Substitutions in a minibinder against a bacterial NYN domain protein

The starting design was a 70-residue minibinder that laid its first helix and first strand against a bacterial NYN domain-containing protein. All structures and binding effects described here were inferred by computation, and none was observed experimentally.

Target sequence: MGPGPLPVVQPIQFQKAMVFIDGTNLFHRLDAAKLNLNQNLSQLLTAFLGRRQIVRIYLYTIEEHLNKAKTFHGNHITEGIRVVFGEGIPTKDGNIKEKGVDALLVADLIYHAAVKNYDYALVVSTDTDFVKALRRVEDFGCRTGVLAVCSDVPDRLREACDEPKSCSKHQMLQWAVRRT

Starting binder sequence: MSERLWRRFMKAAREYQREVRYKGQFEVILDGKGDLFLEDYKEGKRYKPEPPNLEIASEALEEAIRRARQ

Modelled complex:
């Protein structure tokens, strides 16, 4: 099945958006930048989604990062963040390795595209493991963005989505505060 | 001690999310105050997974998993 005619893109105010947050990637980027996202997750997301209707916010994380997730304060556009848990596996050096988190995100991203629950997906991550999933979402006729927090969008992700967006550490100070 | 009950809840939640999730009864929700809930859309109930609710929430998830496997 080859591509048909270019799809007619709806005006953004009629687009339903779902947000898929790679929790470990996001928390790592904020930690490296020494920032707390204390202000308003919904304001950050709205800055990058514009007037699109955000219908769901999914956070993919592990139990061990739950206290970090609970710092996402402020107004909730969707009556809350839906949290999906992978497994945390302790390592010898006292760190936690996550298992299954990316797979849960990919499954949801593809499922909701296939059943037409969104017009636009925003993936918040820099992980190139999502490249193939983003291309599959395109095959369902949905549009995509990638938001890289405190980082550039890797070239492979930039090439695999419609709207690659990066938010530098300096830009993040609009929605975050420096740690002391 | 609530640590054992918490581990039971987390195991059930992960298992539900892996196996049953798209059938729509339960979601884990983090609200704007930073409070975590188990939402039961079928019964119209919300469980805060803390004592004393941990066992109730776990049993609800486990029952949904059992039904889905049959």

The binder's strand paired with a target strand, V28 and L30 making backbone hydrogen bonds to target V83 and I81, while binder E27 formed a salt bridge with target R82. Along the binder's helix, W6, M10 and R14 gathered around target E63, L66 and F85, Q17 reached the target strand's backbone, and R21 and Y22 met target D108. Each new design was compared with the incumbent, the best design up to that point.

The first design carried K33N, and computed binding was essentially unchanged. Lysine and asparagine alike only grazed target H73 from a binder loop. Binder G32 gained a backbone hydrogen bond to target G74, without evident benefit.

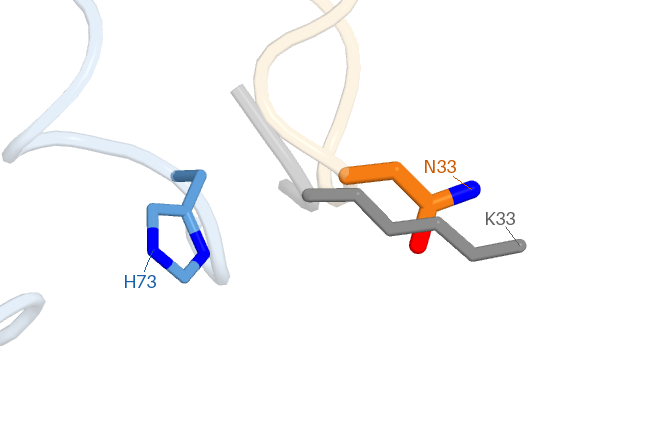
K33N beside target H73, with the old side chain gray, the new one orange and target residues blue. Here and below, any dashes link polar atoms that lie close in one sampled model; a bond that most other predictions lack is treated as absent in the text.

Y22R with I29T was predicted to weaken binding greatly. On the binder's helix, tyrosine had hydrogen-bonded to target D108 and packed against it and Y111, whereas arginine paired with target E87. On the strand, threonine gave up isoleucine's contact with target G80. The binder shifted, and its R14 and R21 lost their salt bridges. One new charge pair apparently could not replace the old arrangement, though either substitution might have caused the shift.

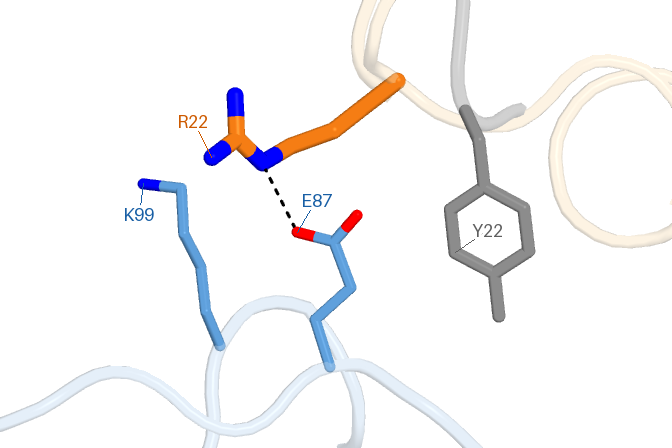
Y22R with target E87 and K99, the old binder superimposed on the new pose.

A13V was computed to be favorable. Alanine at this helix position had made no steady target contact, while valine reached target F85, plausibly adding nonpolar cover to the aromatic ring. Elsewhere, binder G32 gained a backbone bond to target G74, and binder Y22 and I29 lost some contacts. This design became the incumbent, so A13V was carried forward.

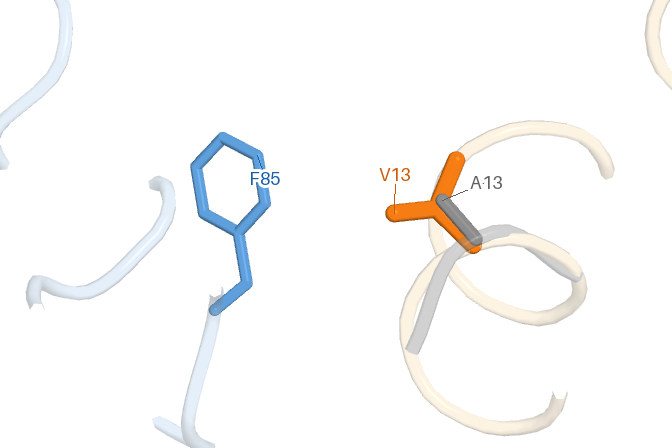
A13V next to target F85.

For V28F with I29N, the predicted effect was strongly negative. Binder V28 had paired with the backbone of target V83 and packed on F85, and binder I29 now lay against target R82. The variant took a different pose, with phenylalanine on target A107 and asparagine just brushing A103. Valine and isoleucine both suit strands, so replacing them together may have undermined the pairing.

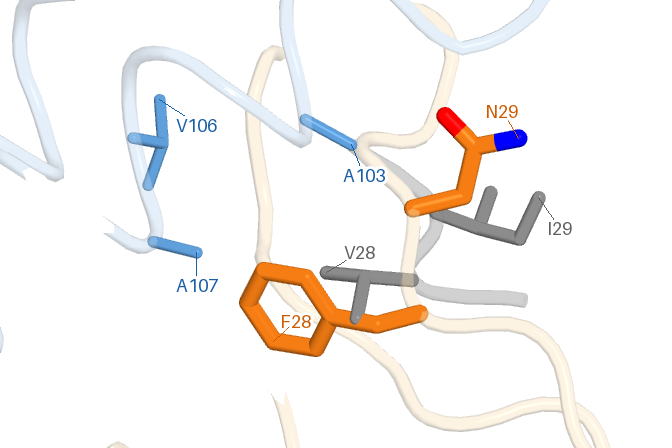
V28F and I29N with target A103, V106 and A107, the old binder superimposed on the new pose.

With M10K and L36I, computed binding went down sharply. The variant could not be placed reliably, so its contacts were unknown. Binder M10 had rested on target E63 and F85, and L36, in the second strand, on target L66. A charge beside the aromatic ring or a differently branched side chain beside the leucine could have disturbed this largely nonpolar patch.

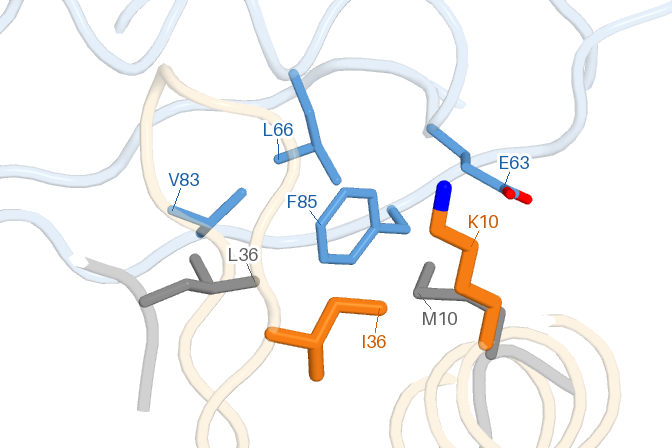
M10K and L36I near target E63, L66, V83 and F85, the variant superimposed on the earlier pose.

The design with M10H and Y41K was far inferior by the score. Histidine kept methionine's contacts with target E63 and F85, but neighboring binder W6 lost its hold on target E63 and L66, perhaps displaced by the rigid ring. Loop residue Y41 had lightly touched target E79 and R82, and lysine made no lasting contact. A new salt bridge from binder E39 to target R82 did not compensate.

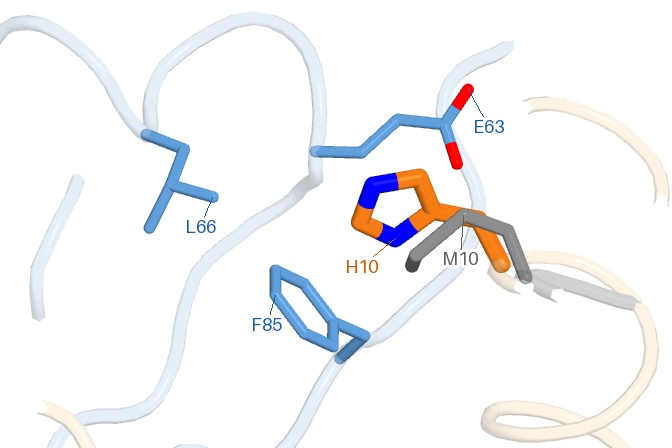
M10H among target E63, L66 and F85.

R14E with E27L was computed to be highly unfavorable, and no dependable pose emerged. Both substitutions removed a salt bridge partner: binder R14 had paired with target E63, and binder E27 with target R82. Glutamate at 14 would also have faced a like charge, although the two effects could not be separated.

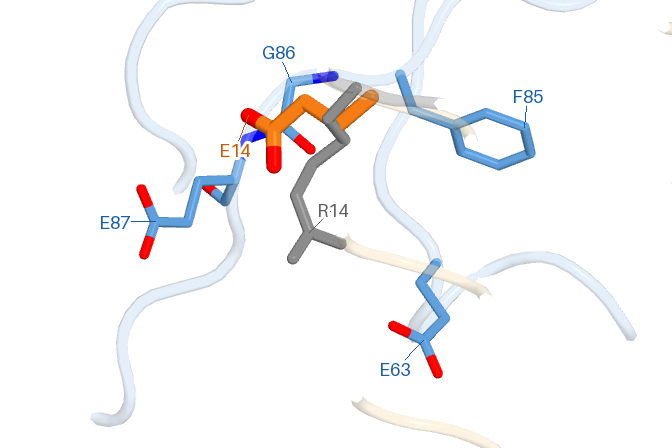
R14E near target E63, F85, G86 and E87, the variant superimposed on the earlier pose.

Combining Q17P and L30F was predicted to weaken binding severely, and this variant's placement was also uncertain. Binder Q17 had hydrogen-bonded to the backbone of target V83 and F85, which proline cannot do, and proline tends to break helices. Binder L30 had fitted against target A69, K70 and I81, where phenylalanine may have been too bulky.

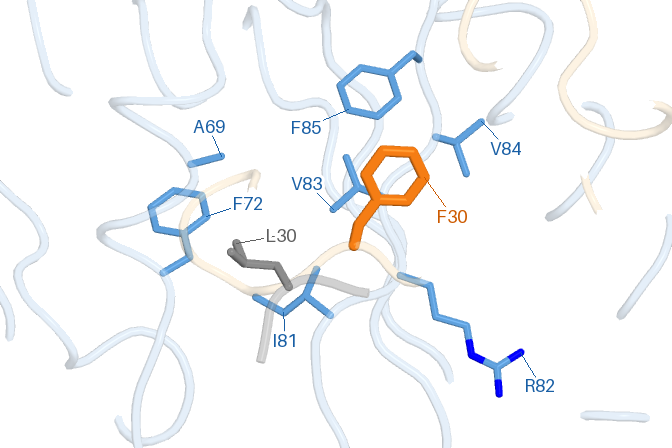
L30F near target A69, F72 and I81 through F85, the variant superimposed on the earlier pose.

Q17R lowered computed binding. Arginine still packed on target V84 and formed a salt bridge with target D108, but glutamine's backbone hydrogen bonds were gone, and binder R21 lost its own bridge to D108. The charge pair had merely changed hands. Glutamine's amide, which both donates and accepts hydrogen bonds, seemed better suited to an exposed strand edge.

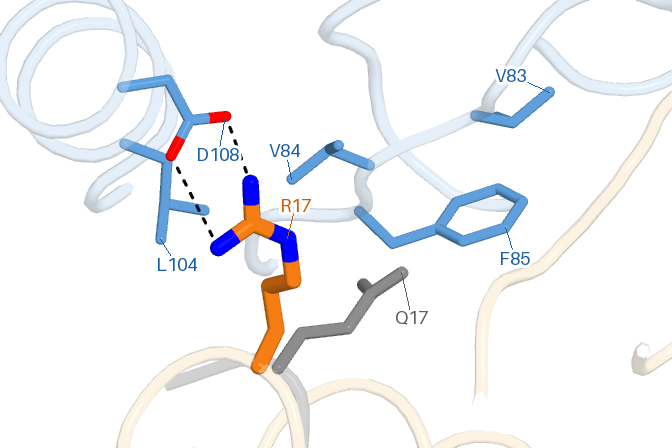
Q17R with target V83, V84, F85, L104 and D108.

K33N, now in the A13V background, had a neutral predicted effect. Either side chain again made only glancing contact with target H73, suggesting that the lysine's charge contributed little.

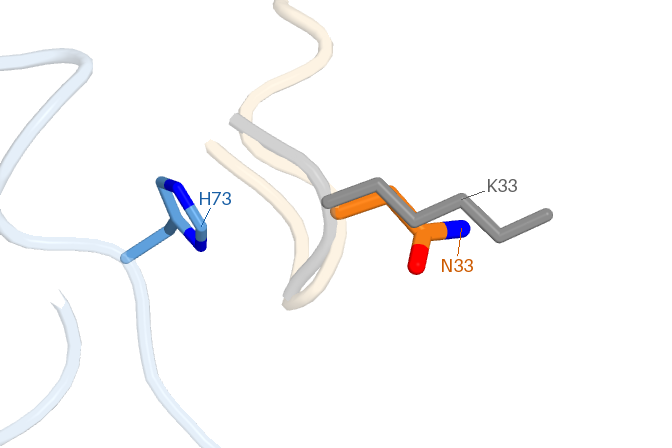
K33N alongside target H73.

K23Q together with K33N left computed binding about level. Neither lysine nor glutamine at binder helix position 23 engaged the target steadily, and position 33 still only skimmed target H73. Neither substitution was kept.

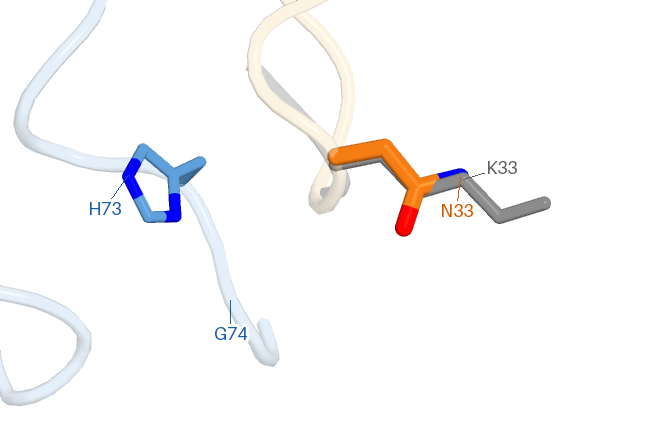
K33N near target H73 and G74.

R14V was computed to be unfavorable. Valine retained contact with target F85 but could not replace arginine's salt bridge to target E63, and binder V13 came off F85. As a lone substitution, it suggested that position 14 benefited from a long, positive side chain able to serve both target residues.

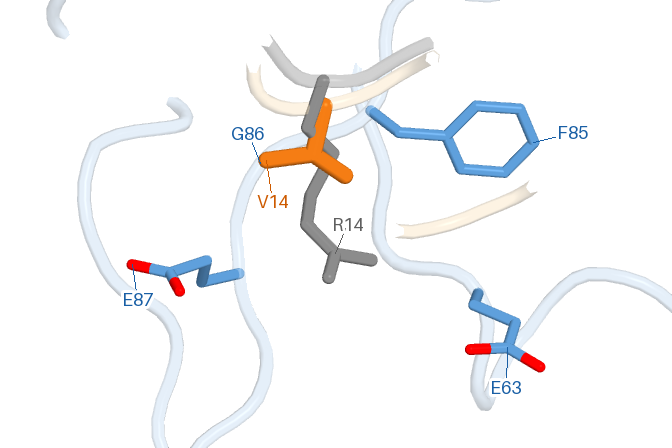
R14V with target E63, F85, G86 and E87.

The predicted effect of M10F with E27K was negative. Phenylalanine added target L66 to methionine's contacts, but binder W6 lost both that leucine and its hydrogen bond to target E63, much as it had beside histidine. Lysine at 27 replaced the salt bridge to target R82 with two neighboring positive charges. Crowding and repulsion were both plausible costs.

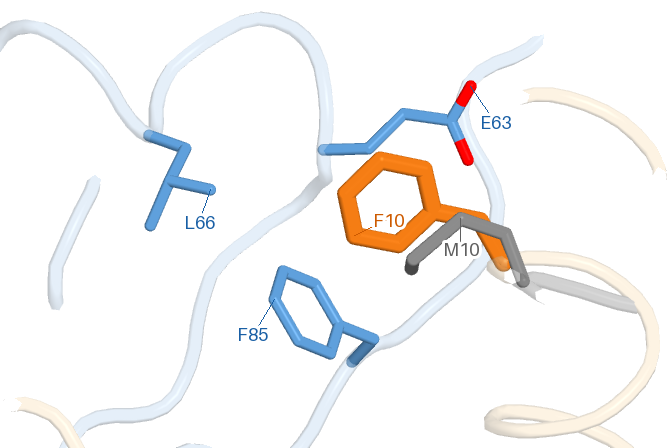
M10F among target E63, L66 and F85.

G32N was predicted to leave binding much as it was. In the binder's loop, asparagine preserved glycine's backbone bond to target G74, packed on target G74 and H76, and hydrogen-bonded to the H76 backbone. The extra contacts brought no clear gain, possibly because such peripheral polar groups were already well served by water. Glycine stayed.

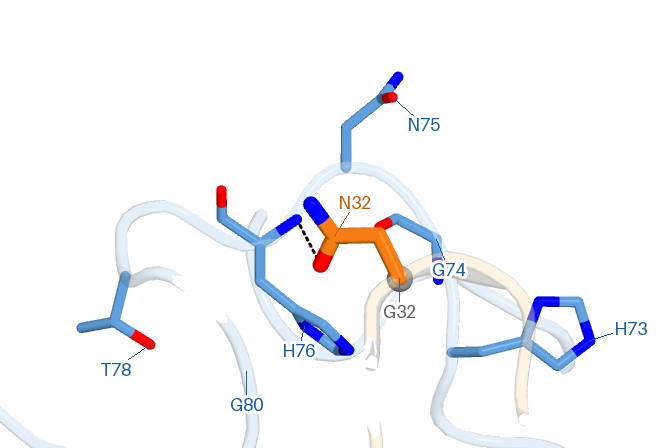
G32N beside target H73 through H76, T78 and G80.

Pairing M10F with Q17Y gave a design inferior by the score. Phenylalanine again reached target L66 while binder W6 lost its contacts. Tyrosine, like arginine before it, packed on target V84 without reproducing glutamine's backbone hydrogen bonds. Binder Y22 recovered contacts with target D108, but these evidently did not offset the losses.

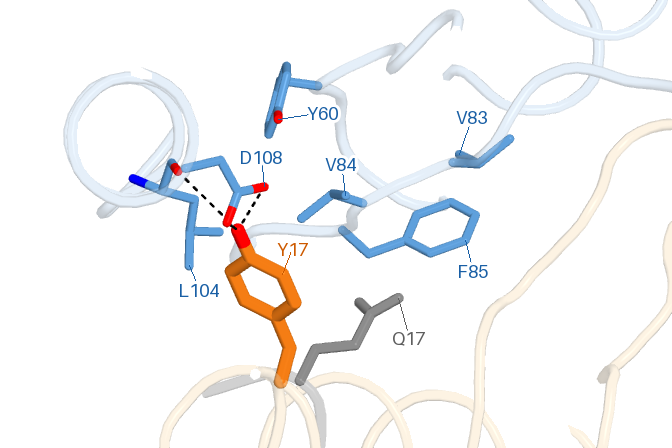
Q17Y with target Y60, V83, V84, F85, L104 and D108.

Computed binding fell steeply with G34K and Y41L. In the binder's second strand, glycine had sat lightly against target K70 and H73, and lysine now hydrogen-bonded to the backbone of target L66 and A69. Leucine lost tyrosine's slight contact with target E79 and R82. Binder W6 and V13 lost packing, and R14 its salt bridge to target E63. Making room for lysine may have disturbed the helix, but the loss of Y41 could also have mattered.

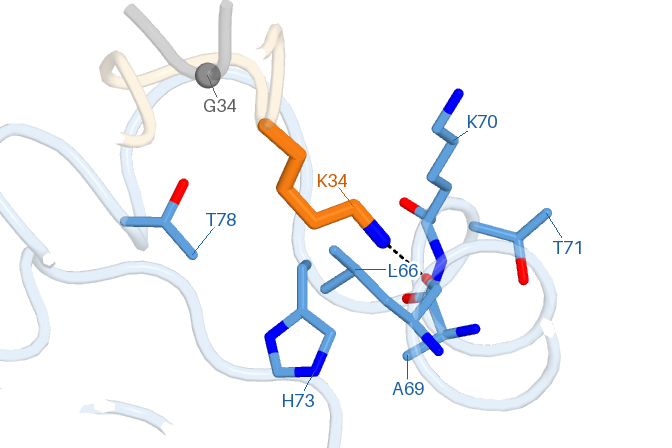
G34K with target L66, A69, K70, T71, H73 and T78.

K23S with P52E was predicted to strengthen binding. These positions, in the binder's first and second helices, had no steady target contact before or after. Binder Y22 regained packing and a hydrogen bond to the backbone of target D108, while V13 lost its contact with target F85. The contacts did not clearly explain the gain, which may have been indirect and could not be assigned to either substitution. This design became the incumbent.

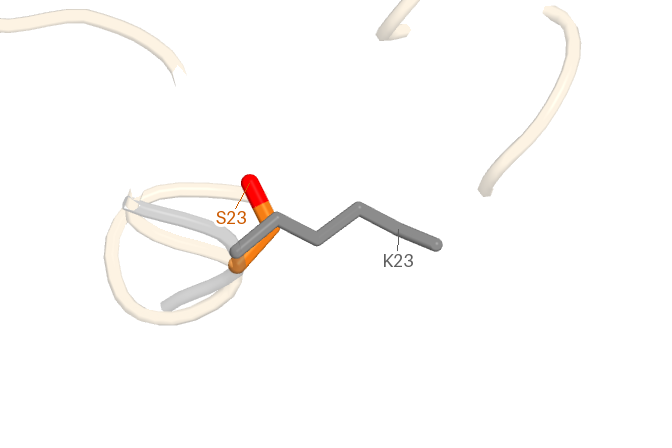
K23S, with no target residue near enough to be drawn.

The best design overall thus carried A13V, K23S and P52E. It was superior to the start by the score, and its interface was predicted with confidence.

Final binder sequence: MSERLWRRFMKAVREYQREVRYSGQFEVILDGKGDLFLEDYKEGKRYKPEPENLEIASEALEEAIRRARQ

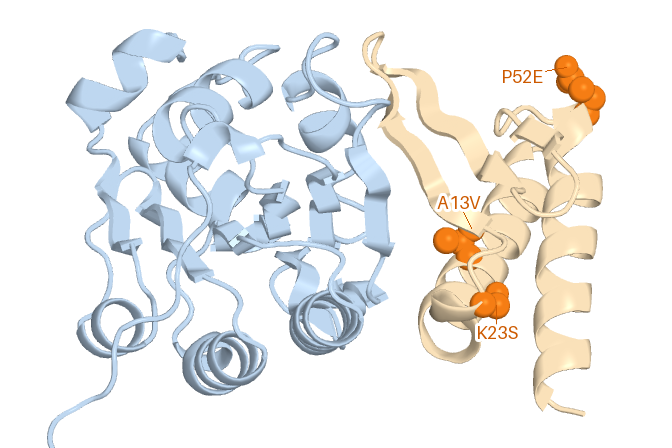
The final complex, with the target pale blue, the binder pale orange and side chains differing from the start as orange spheres.

For this target, the predictions favored a binder strand paired with target I81 and V83, with aliphatic side chains at binder positions 28 and 30, and a helix alongside it. The best-isolated preferences were glutamine at 17 for the target's strand edge, arginine at 14 for target E63, and valine over alanine at 13, although that valine's contact with target F85 did not persist. Evidence from paired substitutions also favored keeping flexible M10 beside W6 and L36 at target L66 and F85, acidic E27 and aromatic Y41 near target R82, and Y22 with R21 at target D108. Binder positions 23, 32 and 33 tolerated the polar replacements tried. The predictions argued against rings at 10, proline in mid-helix, a long side chain at 34, like charges facing target E63 or R82, and new contacts gained at the expense of established ones.